Researcher: The target is a GAF domain-containing protein from Actinomycetota: MSTPDADELLRQAVATLAVREDCAWAGIFFVEEDRLVLGPEAGTPDPGRRTTVPVVWRDTRVAELAADGAVDPADLETVAAEIADLCLVGWDTGGESWES

The starting nanobody, numbered sequentially along its chain, is: EVQLVESGGGLVQPGGSLRLSCTTSTSLIFLYDLGWYRQAPGKQRELVASIDNDGDTDYADSMKGRFTISRDNARNTVFLEMNNLTTEDTAVYYCNADRVIRLGGRLNYWGQGTQVTVSS

Computed backbone of the complex, before any changes:
């Protein structure tokens, strides 16, 4: 039973975005406590052209998806919805005690 | 929401072949396990073939050797090649995309179906 690592799937998602002609760079920033931490990324950053959309799992923003270039924000929102569960990296969902 | 659209169905003679295609609205089809199901009038929907995100395939016993499922992740498409068709293969064929997600959730999408009729 082989299930791809969430990190590997997210790398593939940003790589897929970065091969678009209208996308120079794509990246995912994870929410860790009160900070955004850059994780997977692909392409060559051009921050002056950055569009960012929230990645929401149920009612919680778990990450932000960003792309540099001329990518339609609606396209980014579609990707964000499809990867939201993968962005639970660092979230303790295994049923083990997180607080003790 | 992911939408799936089947095509390639139609009328074919016994012994003939058809290739079904399912195009998807997602650019990330690689996230999904994909499958083809069929339903003949008065029967329950049954699995025909599935292909997981690693490319591993599974077939219903009666389809082994005759049907081949494949996926083209770059084109966000899944195919079913059907050979040596018989009248018992007459059914509506449905494309399915399925993904188990964290916390016991599931994303499961179906196409509208395409009719395959095998008749002399």
């Amino acid at each position: 039973m082989s299930t791809p690592d969430a990190d590997e799937l997210l790398r593939q998602a940003v790589a897929t975005l970065a091969v678009r002609e209208d996308c120079a760079w794509a990246g995912i920033f994870f929410v860790e406590e009160d900070r955004l931490v850059l994780g997977p990324e692909a392409g060559t950053p051009d921050p002056g052209r950055r569009t960012t959309v929230p990645v929401v799992w149920r009612d919680t923003r778990v990450a932000e998806l960003a792309a540099d270039g001329a990518v339609d924000p609606a396209d980014l929102e579609t990707v964000a919805a499809e990867i939201a569960d993968l962005c639970l990296v660092g979230w303790d969902t295994g049923g083990e005690s997180w607080e003790s | 929401e992911v939408q799936l659209v089947e095509s390639g169905g139609g009328l074919v003679q016994p012994g003939g072949s058809l290739r079904l295609s399912c195009t998807t609205s997602t650019s990330l089809i690689f996230l999904y396990d994909l499958g083809w199901y069929r339903q003949a009038p008065g029967k329950q929907r049954e699995l025909v073939a599935s292909i997981d995100n690693d490319g591993d395939t599974d077939y219903a016993d009666s389809m082994k050797g005759r049907f081949t499922i494949s996926r083209d992740n770059a084109r966000n498409t899944v195919f079913l090649e059907m050979n040596n068709l018989t009248t018992e293969d007459t059914a509506v064929y449905y494309c399915n995309a399925d993904r188990v997600i964290r916390l016991g959730g599931r994303l499961n999408y179906w196409g509208q179906g395409t009719q395959v009729t095998v008749s002399s």

Modeller: All structures and changes in binding here are computational predictions, not measurements.

Researcher: What does R102G do in the binder's CDR3?

Modeller: It ranks better and becomes the baseline. The arginine rests against target L88, whereas the glycine makes a backbone hydrogen bond to target D85. Losing the side chain may let the loop settle closer to the target.

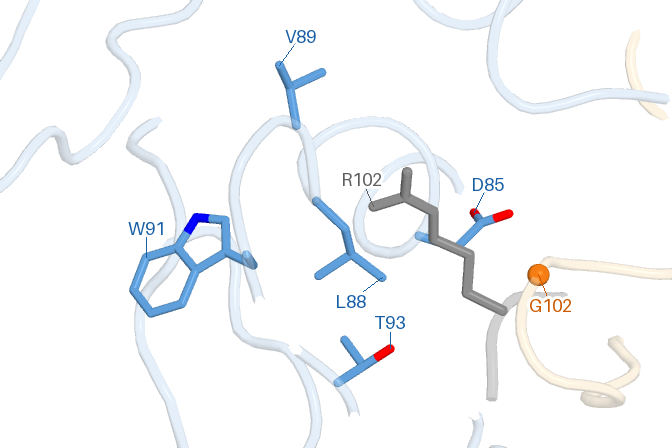
R102G beside target D85 and L88, with the old side chain gray, the new one orange and target residues blue. Only one of the repeated predictions is pictured each time, with dashes for its possible hydrogen bonds; the text follows the consensus of the predictions, so the two can differ.

Researcher: What about R99I, in the same loop?

Modeller: The modelled interaction gets far weaker. Binder R99 forms a salt bridge with target D85 and a hydrogen bond to the backbone of target E82. Isoleucine's side chain can supply neither, and the variant has no reliable placement.

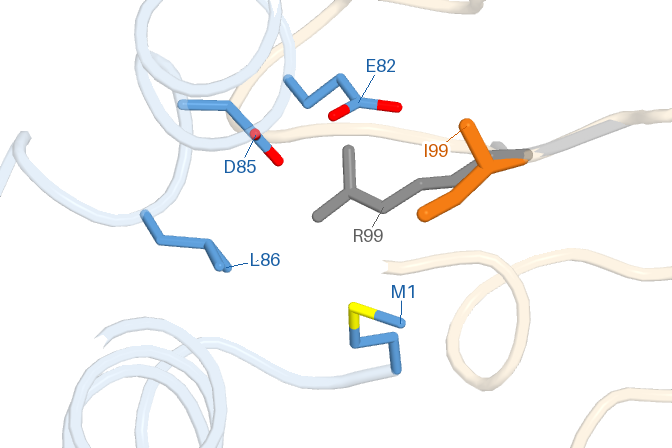
R99I laid onto the earlier pose, near target E82, D85 and L86.

Researcher: And G105I, further along CDR3?

Modeller: That ranks worse, and the binding position becomes uncertain. The glycine has no consistent contact to lose, so perhaps a bulky, branched residue hampers the loop's shape.

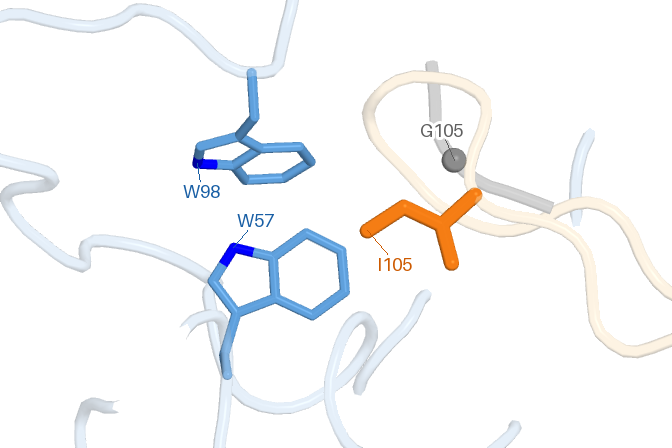
G105I with target W57 and W98.

Researcher: How does T26S fare in CDR1?

Modeller: The ranking is about level, so threonine stays. Both hydroxyls hydrogen-bond to target E82, suggesting the methyl group matters little. Elsewhere, binder L103 gains a backbone hydrogen bond to target R58, while binder G102 loses its bond to target D85.

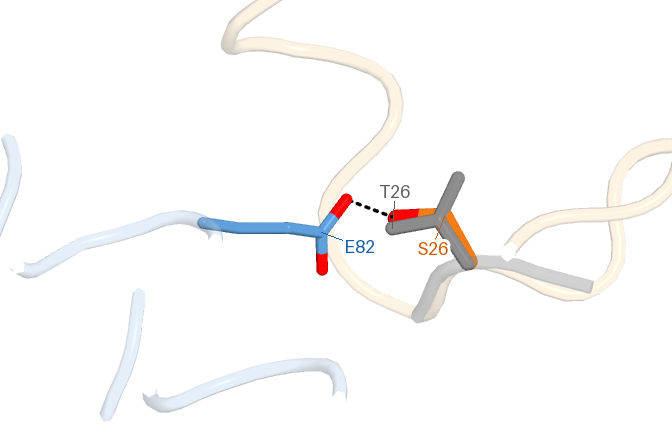
T26S beside target E82.

Researcher: Suppose L31P/R99T go in together?

Modeller: The variant ranks far worse, with no dependable pose. It replaces the CDR1 leucine that touches target E82 and the arginine that pairs with target D85. Losing the arginine could be enough, so proline's own effect is unknown.

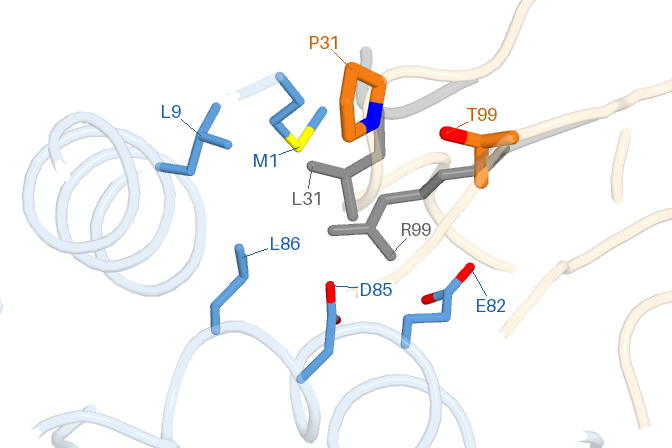
L31P/R99T laid onto the earlier pose, near target L9, E82 and D85.

Researcher: What happens with I101L in CDR3?

Modeller: The modelled interaction gets stronger, and the swap joins the baseline. Both isomers lie against target W57 and D85, so the contacts don't explain the gain. Leucine branches further from the backbone and may fit more comfortably.

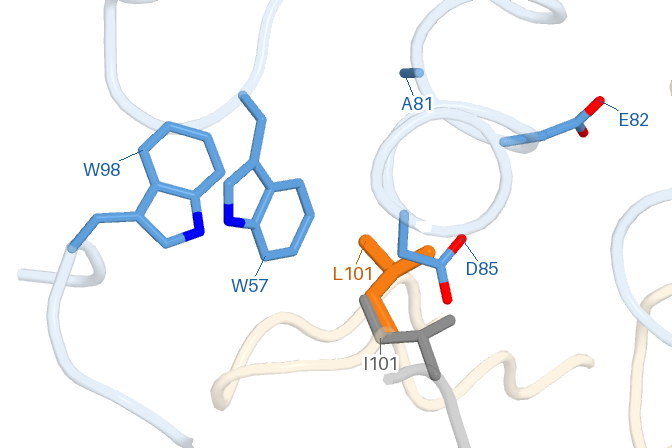
I101L with target W57, D85 and W98.

Researcher: How about N53Y/L107K, in CDR2 and CDR3?

Modeller: This ranks better, and both swaps are kept. The asparagine has no regular partner, but tyrosine reaches the target's N-terminal loop, hydrogen-bonding to S2 and lying against P4. Binder L107 touches target E82, while the lysine finds no lasting contact.

The pose also shifts. Binder V100 meets target P4, binder L101 meets target A6, and binder L28 trades target V79 for E82. Hydrogen bonds from binder E1 and S27 to target T78 and R20, respectively, disappear. With so much moving, neither swap can take the credit alone.

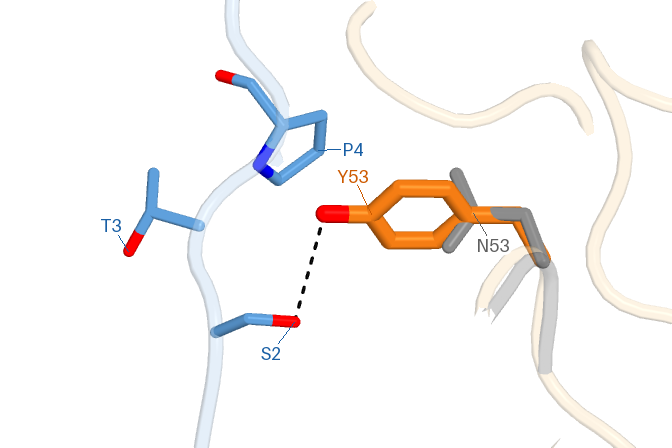
N53Y near target S2, T3 and P4, with the old binder laid onto the new pose.

Researcher: What does L103K do in CDR3?

Modeller: It ranks worse. The leucine nestles among target W57, D85, L88, T93, E96 and W98. Lysine keeps the backbone hydrogen bond to D85 and adds a salt bridge to target D92, but loses W57, T93 and E96. Binder G104 also loses its backbone bond to target S97. The charge pair apparently cannot make up for the poorer fit.

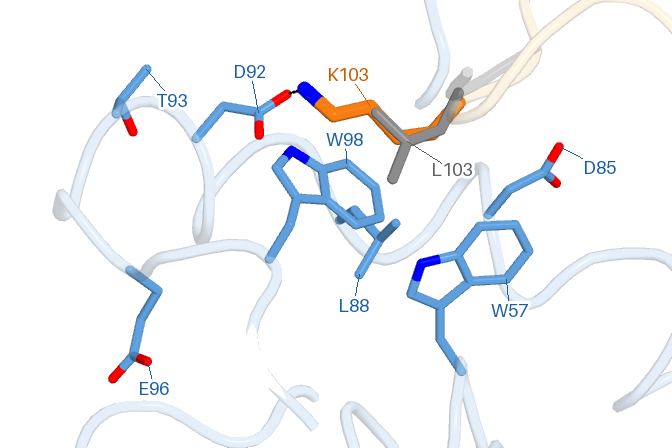
L103K among target W57, L88, D92 and W98.

Researcher: And R99L on this baseline?

Modeller: The modelled interaction is much weaker, and no trustworthy pose emerges. Like isoleucine, leucine offers no charge for target D85 and no side-chain donor for the backbone of target E82.

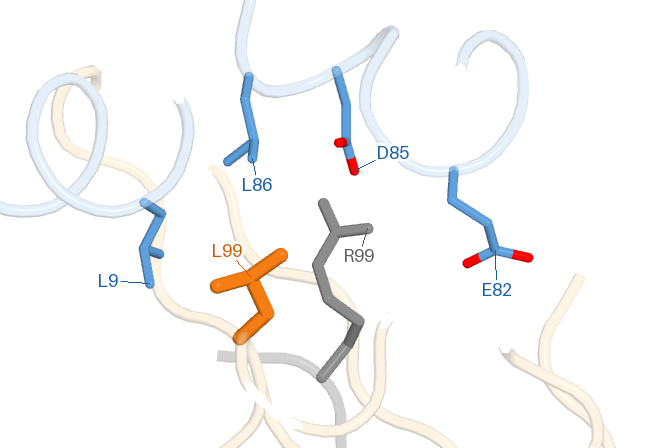
R99L near target E82, D85 and L86.

Researcher: What comes of R99Y/L103F?

Modeller: Together they rank far worse. Tyrosine keeps the hydrogen bond to target E82's backbone and touches target D85, but cannot form the salt bridge. Phenylalanine retains only target W98 from the leucine's pocket. Binder L101 and G102 lose contacts too, and either swap could be responsible.

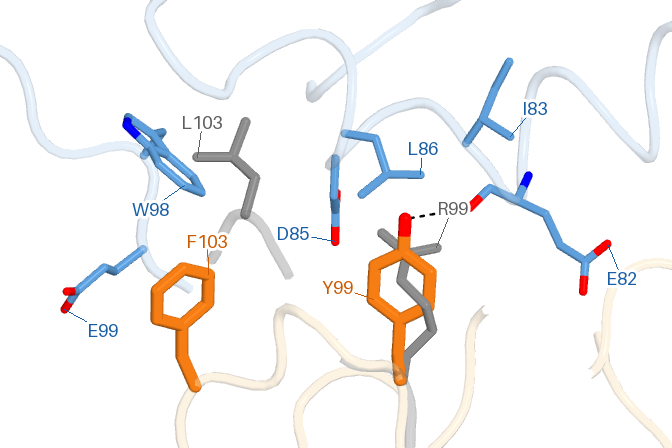
R99Y/L103F near target E82, D85 and W98, with the old binder laid onto the new pose.

Researcher: What about Y32N in CDR1?

Modeller: The modelled interaction weakens sharply. Tyrosine both leans on target E82 and hydrogen-bonds to it, while asparagine, probably too short, makes no stable contact. Binder S27 picks up hydrogen bonds to E82, but CDR3 loses links to target W98 and E99.

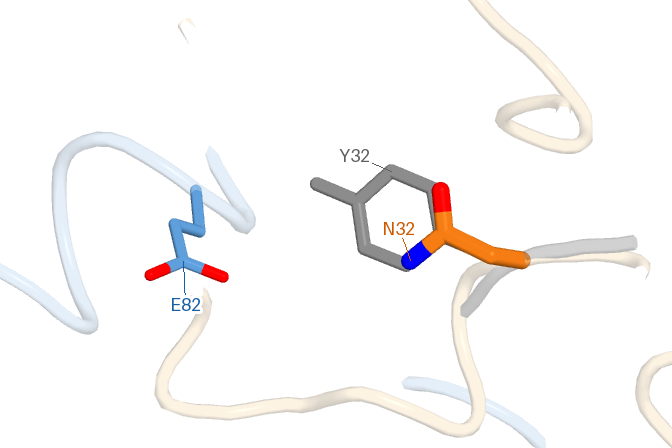
Y32N beside target E82.

Researcher: How does the polar swap R99N compare?

Modeller: It ranks far worse. Asparagine only grazes target D85, and arginine's salt bridge and hydrogen bond are gone. The rest of CDR3 loses contacts with target T93, W98 and E99. Polarity alone seems insufficient without arginine's reach and charge.

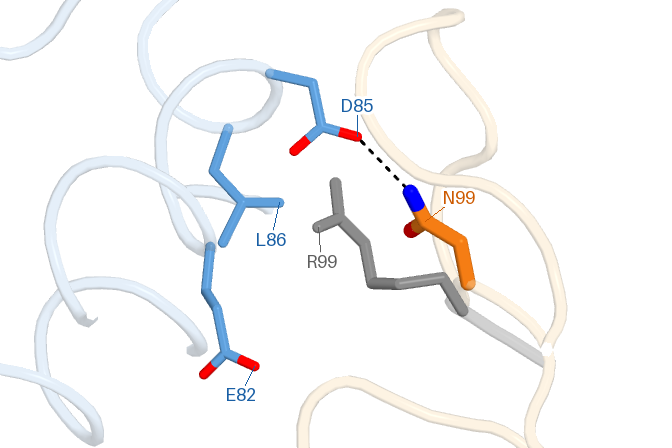
R99N near target E82, D85 and L86.

Researcher: And Y32L/G102W?

Modeller: This variant falls far below the baseline and cannot be placed with confidence. Leucine lacks the hydroxyl that binds target E82. Tryptophan adds bulk where the glycine now pairs, backbone to backbone, with target E99. Both could plausibly hurt, but their effects are not separated.

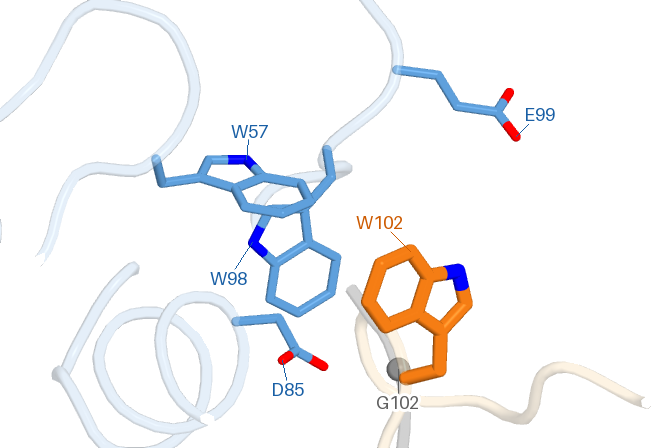
G102W with target W57, D85, W98 and E99.

Researcher: What does reversing a CDR3 charge with R106E do?

Modeller: The ranking hardly moves, and arginine stays. It touches target E99 and S100 and hydrogen-bonds to the latter's backbone, whereas glutamate has no fixed partner. Binder K107 gains a salt bridge to target D85, which may offset these losses and those at target T93 and S97.

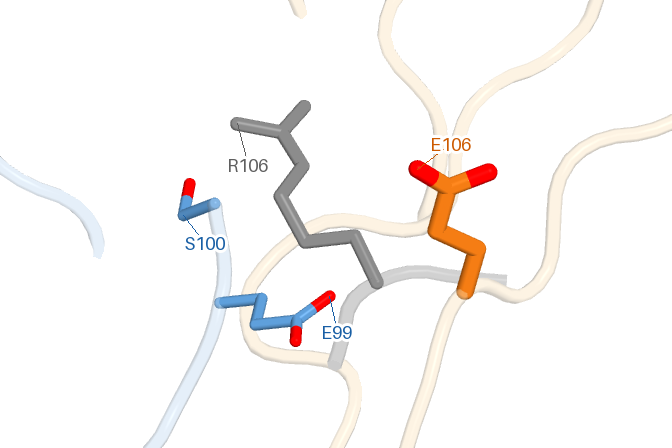
R106E near target E99 and S100.

Researcher: How do D54Q/L101F turn out?

Modeller: They rank much worse. In CDR2, glutamine keeps aspartate's hydrogen bond to target S2. Phenylalanine touches target P4, A6, L86 and W98, just as leucine does. Binder L31 loses target E82, and binder R106 loses target E99. The ring might crowd its site, but the contacts neither explain so large a drop nor single out one swap.

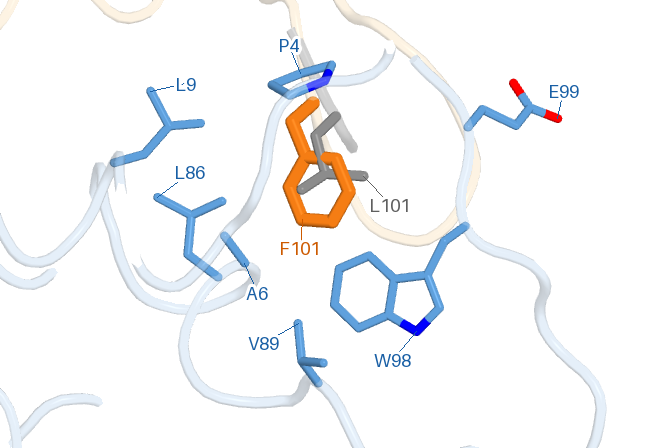
L101F among target P4, A6, L86 and W98.

Researcher: What about the isomer swap L103I?

Modeller: The modelled interaction gets weaker. Isoleucine has the same neighbours and the same backbone hydrogen bond to target D85, so the contacts give no reason. With lysine also ranking worse, I infer that this pocket prefers leucine's particular shape.

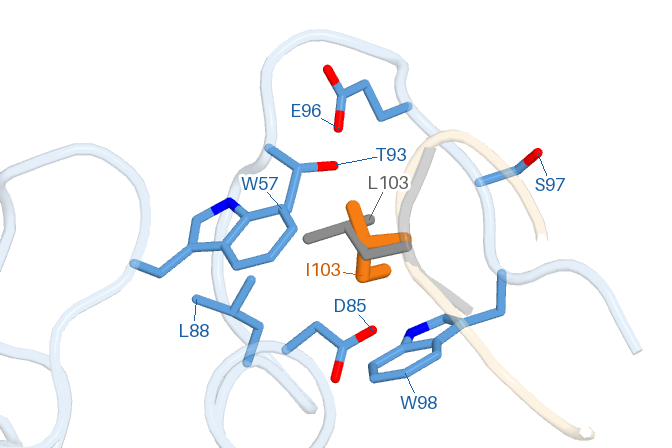
L103I among target W57, D85, L88 and W98.

Researcher: And G104K next door?

Modeller: Far worse is how it ranks. The backbone bond to target S97 survives, but neighbouring binder L103 loses its hydrogen bond to target D85. Glycine may allow a backbone shape that seats the leucine properly.

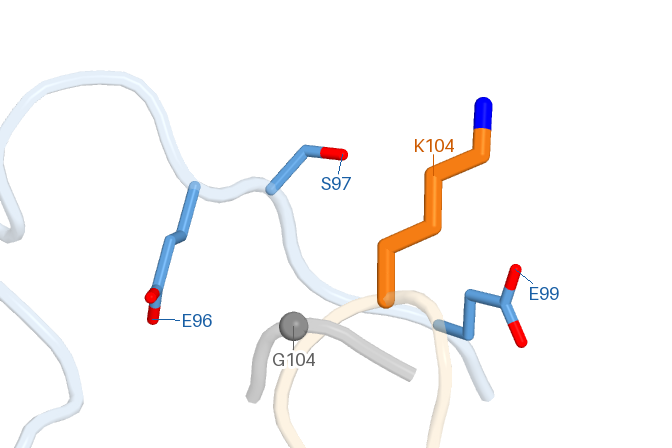
G104K near target E96, S97 and E99.

Researcher: What happens with G105D?

Modeller: It ranks about the same, so glycine remains. The glycine only brushes target S97 and E99, and aspartate has no persistent contact. Binder R106 lets go of target E99 and S100, while binder K107 gains a salt bridge to target D85. The position therefore accepts a side chain, although isoleucine ranks worse on an earlier baseline.

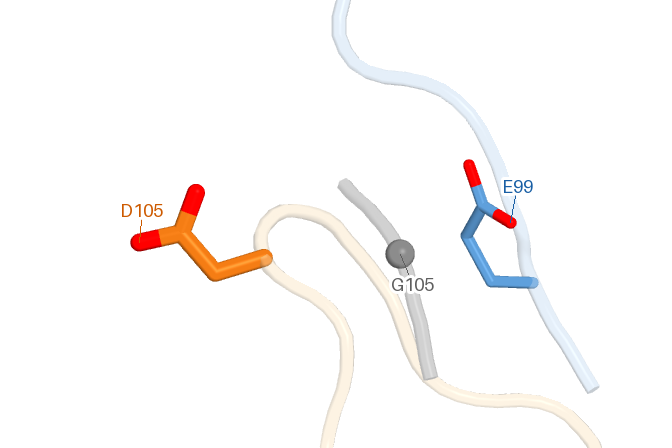
G105D near target E99.

Researcher: How does L31G/L101I fare?

Modeller: The modelled interaction becomes far weaker, with no convincing pose. Glycine removes the side chain that touches target L9 and E82. Isoleucine undoes the earlier favorable swap, at a position now surrounded by target P4, A6, L86 and W98. Both may contribute.

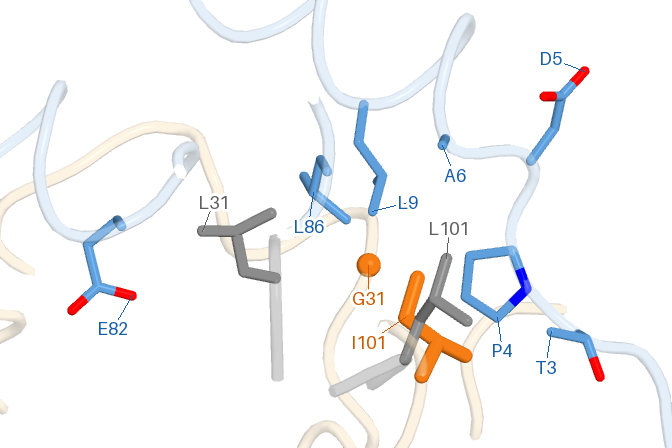
L31G/L101I near target P4, A6, L9, E82 and L86.

Researcher: Which design is best overall?

Modeller: The one carrying N53Y/I101L/R102G/L107K. It ranks far better than the start, although its predicted interface is only moderately confident.

Its sequence is: EVQLVESGGGLVQPGGSLRLSCTTSTSLIFLYDLGWYRQAPGKQRELVASIDYDGDTDYADSMKGRFTISRDNARNTVFLEMNNLTTEDTAVYYCNADRVLGLGGRKNYWGQGTQVTVSS

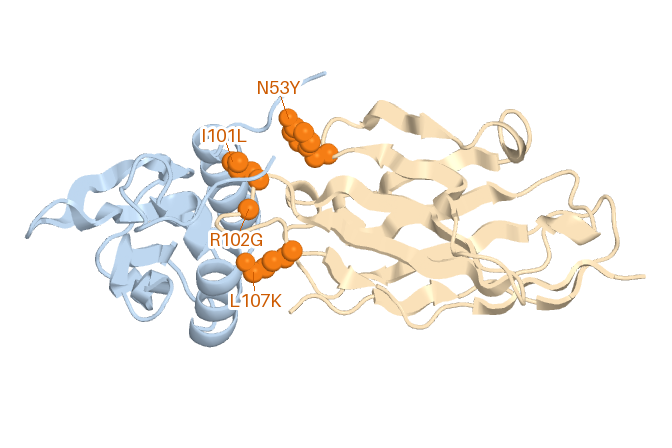
The final complex, with the target pale blue, the binder pale orange and the side chains that differ from the start as orange spheres.

Researcher: What does this target want from a binder?

Modeller: The predictions favor firm polar anchors on the target helix bearing E82 and D85. Binder R99 supplies reach and positive charge, and every variant replacing it ranks far worse. Binder Y32 supplies a ring and a hydroxyl against target E82, while either threonine or serine serves at binder position 26.

Around those anchors, they favor well-fitted hydrophobic side chains. Leucine is preferred at binder 101, against target P4, A6, L86 and W98, and at binder 103, among target W57, L88 and W98. Even isoleucine ranks lower at each. Glycines at binder 102 and 104 suit backbone pairing with the target's C-terminal loop.

Binder L28, F30 and L31 cover the target helix running through L9, A13 and T16, and binder Y53 and D54 reach target S2, though no single swap establishes their individual worth. Binder 105 and 106 can each take an acidic residue with little change.

The changes to avoid are removing the arginine anchor, shortening Y32, putting long side chains at the paired glycines, and trading a snug leucine for an extra salt bridge.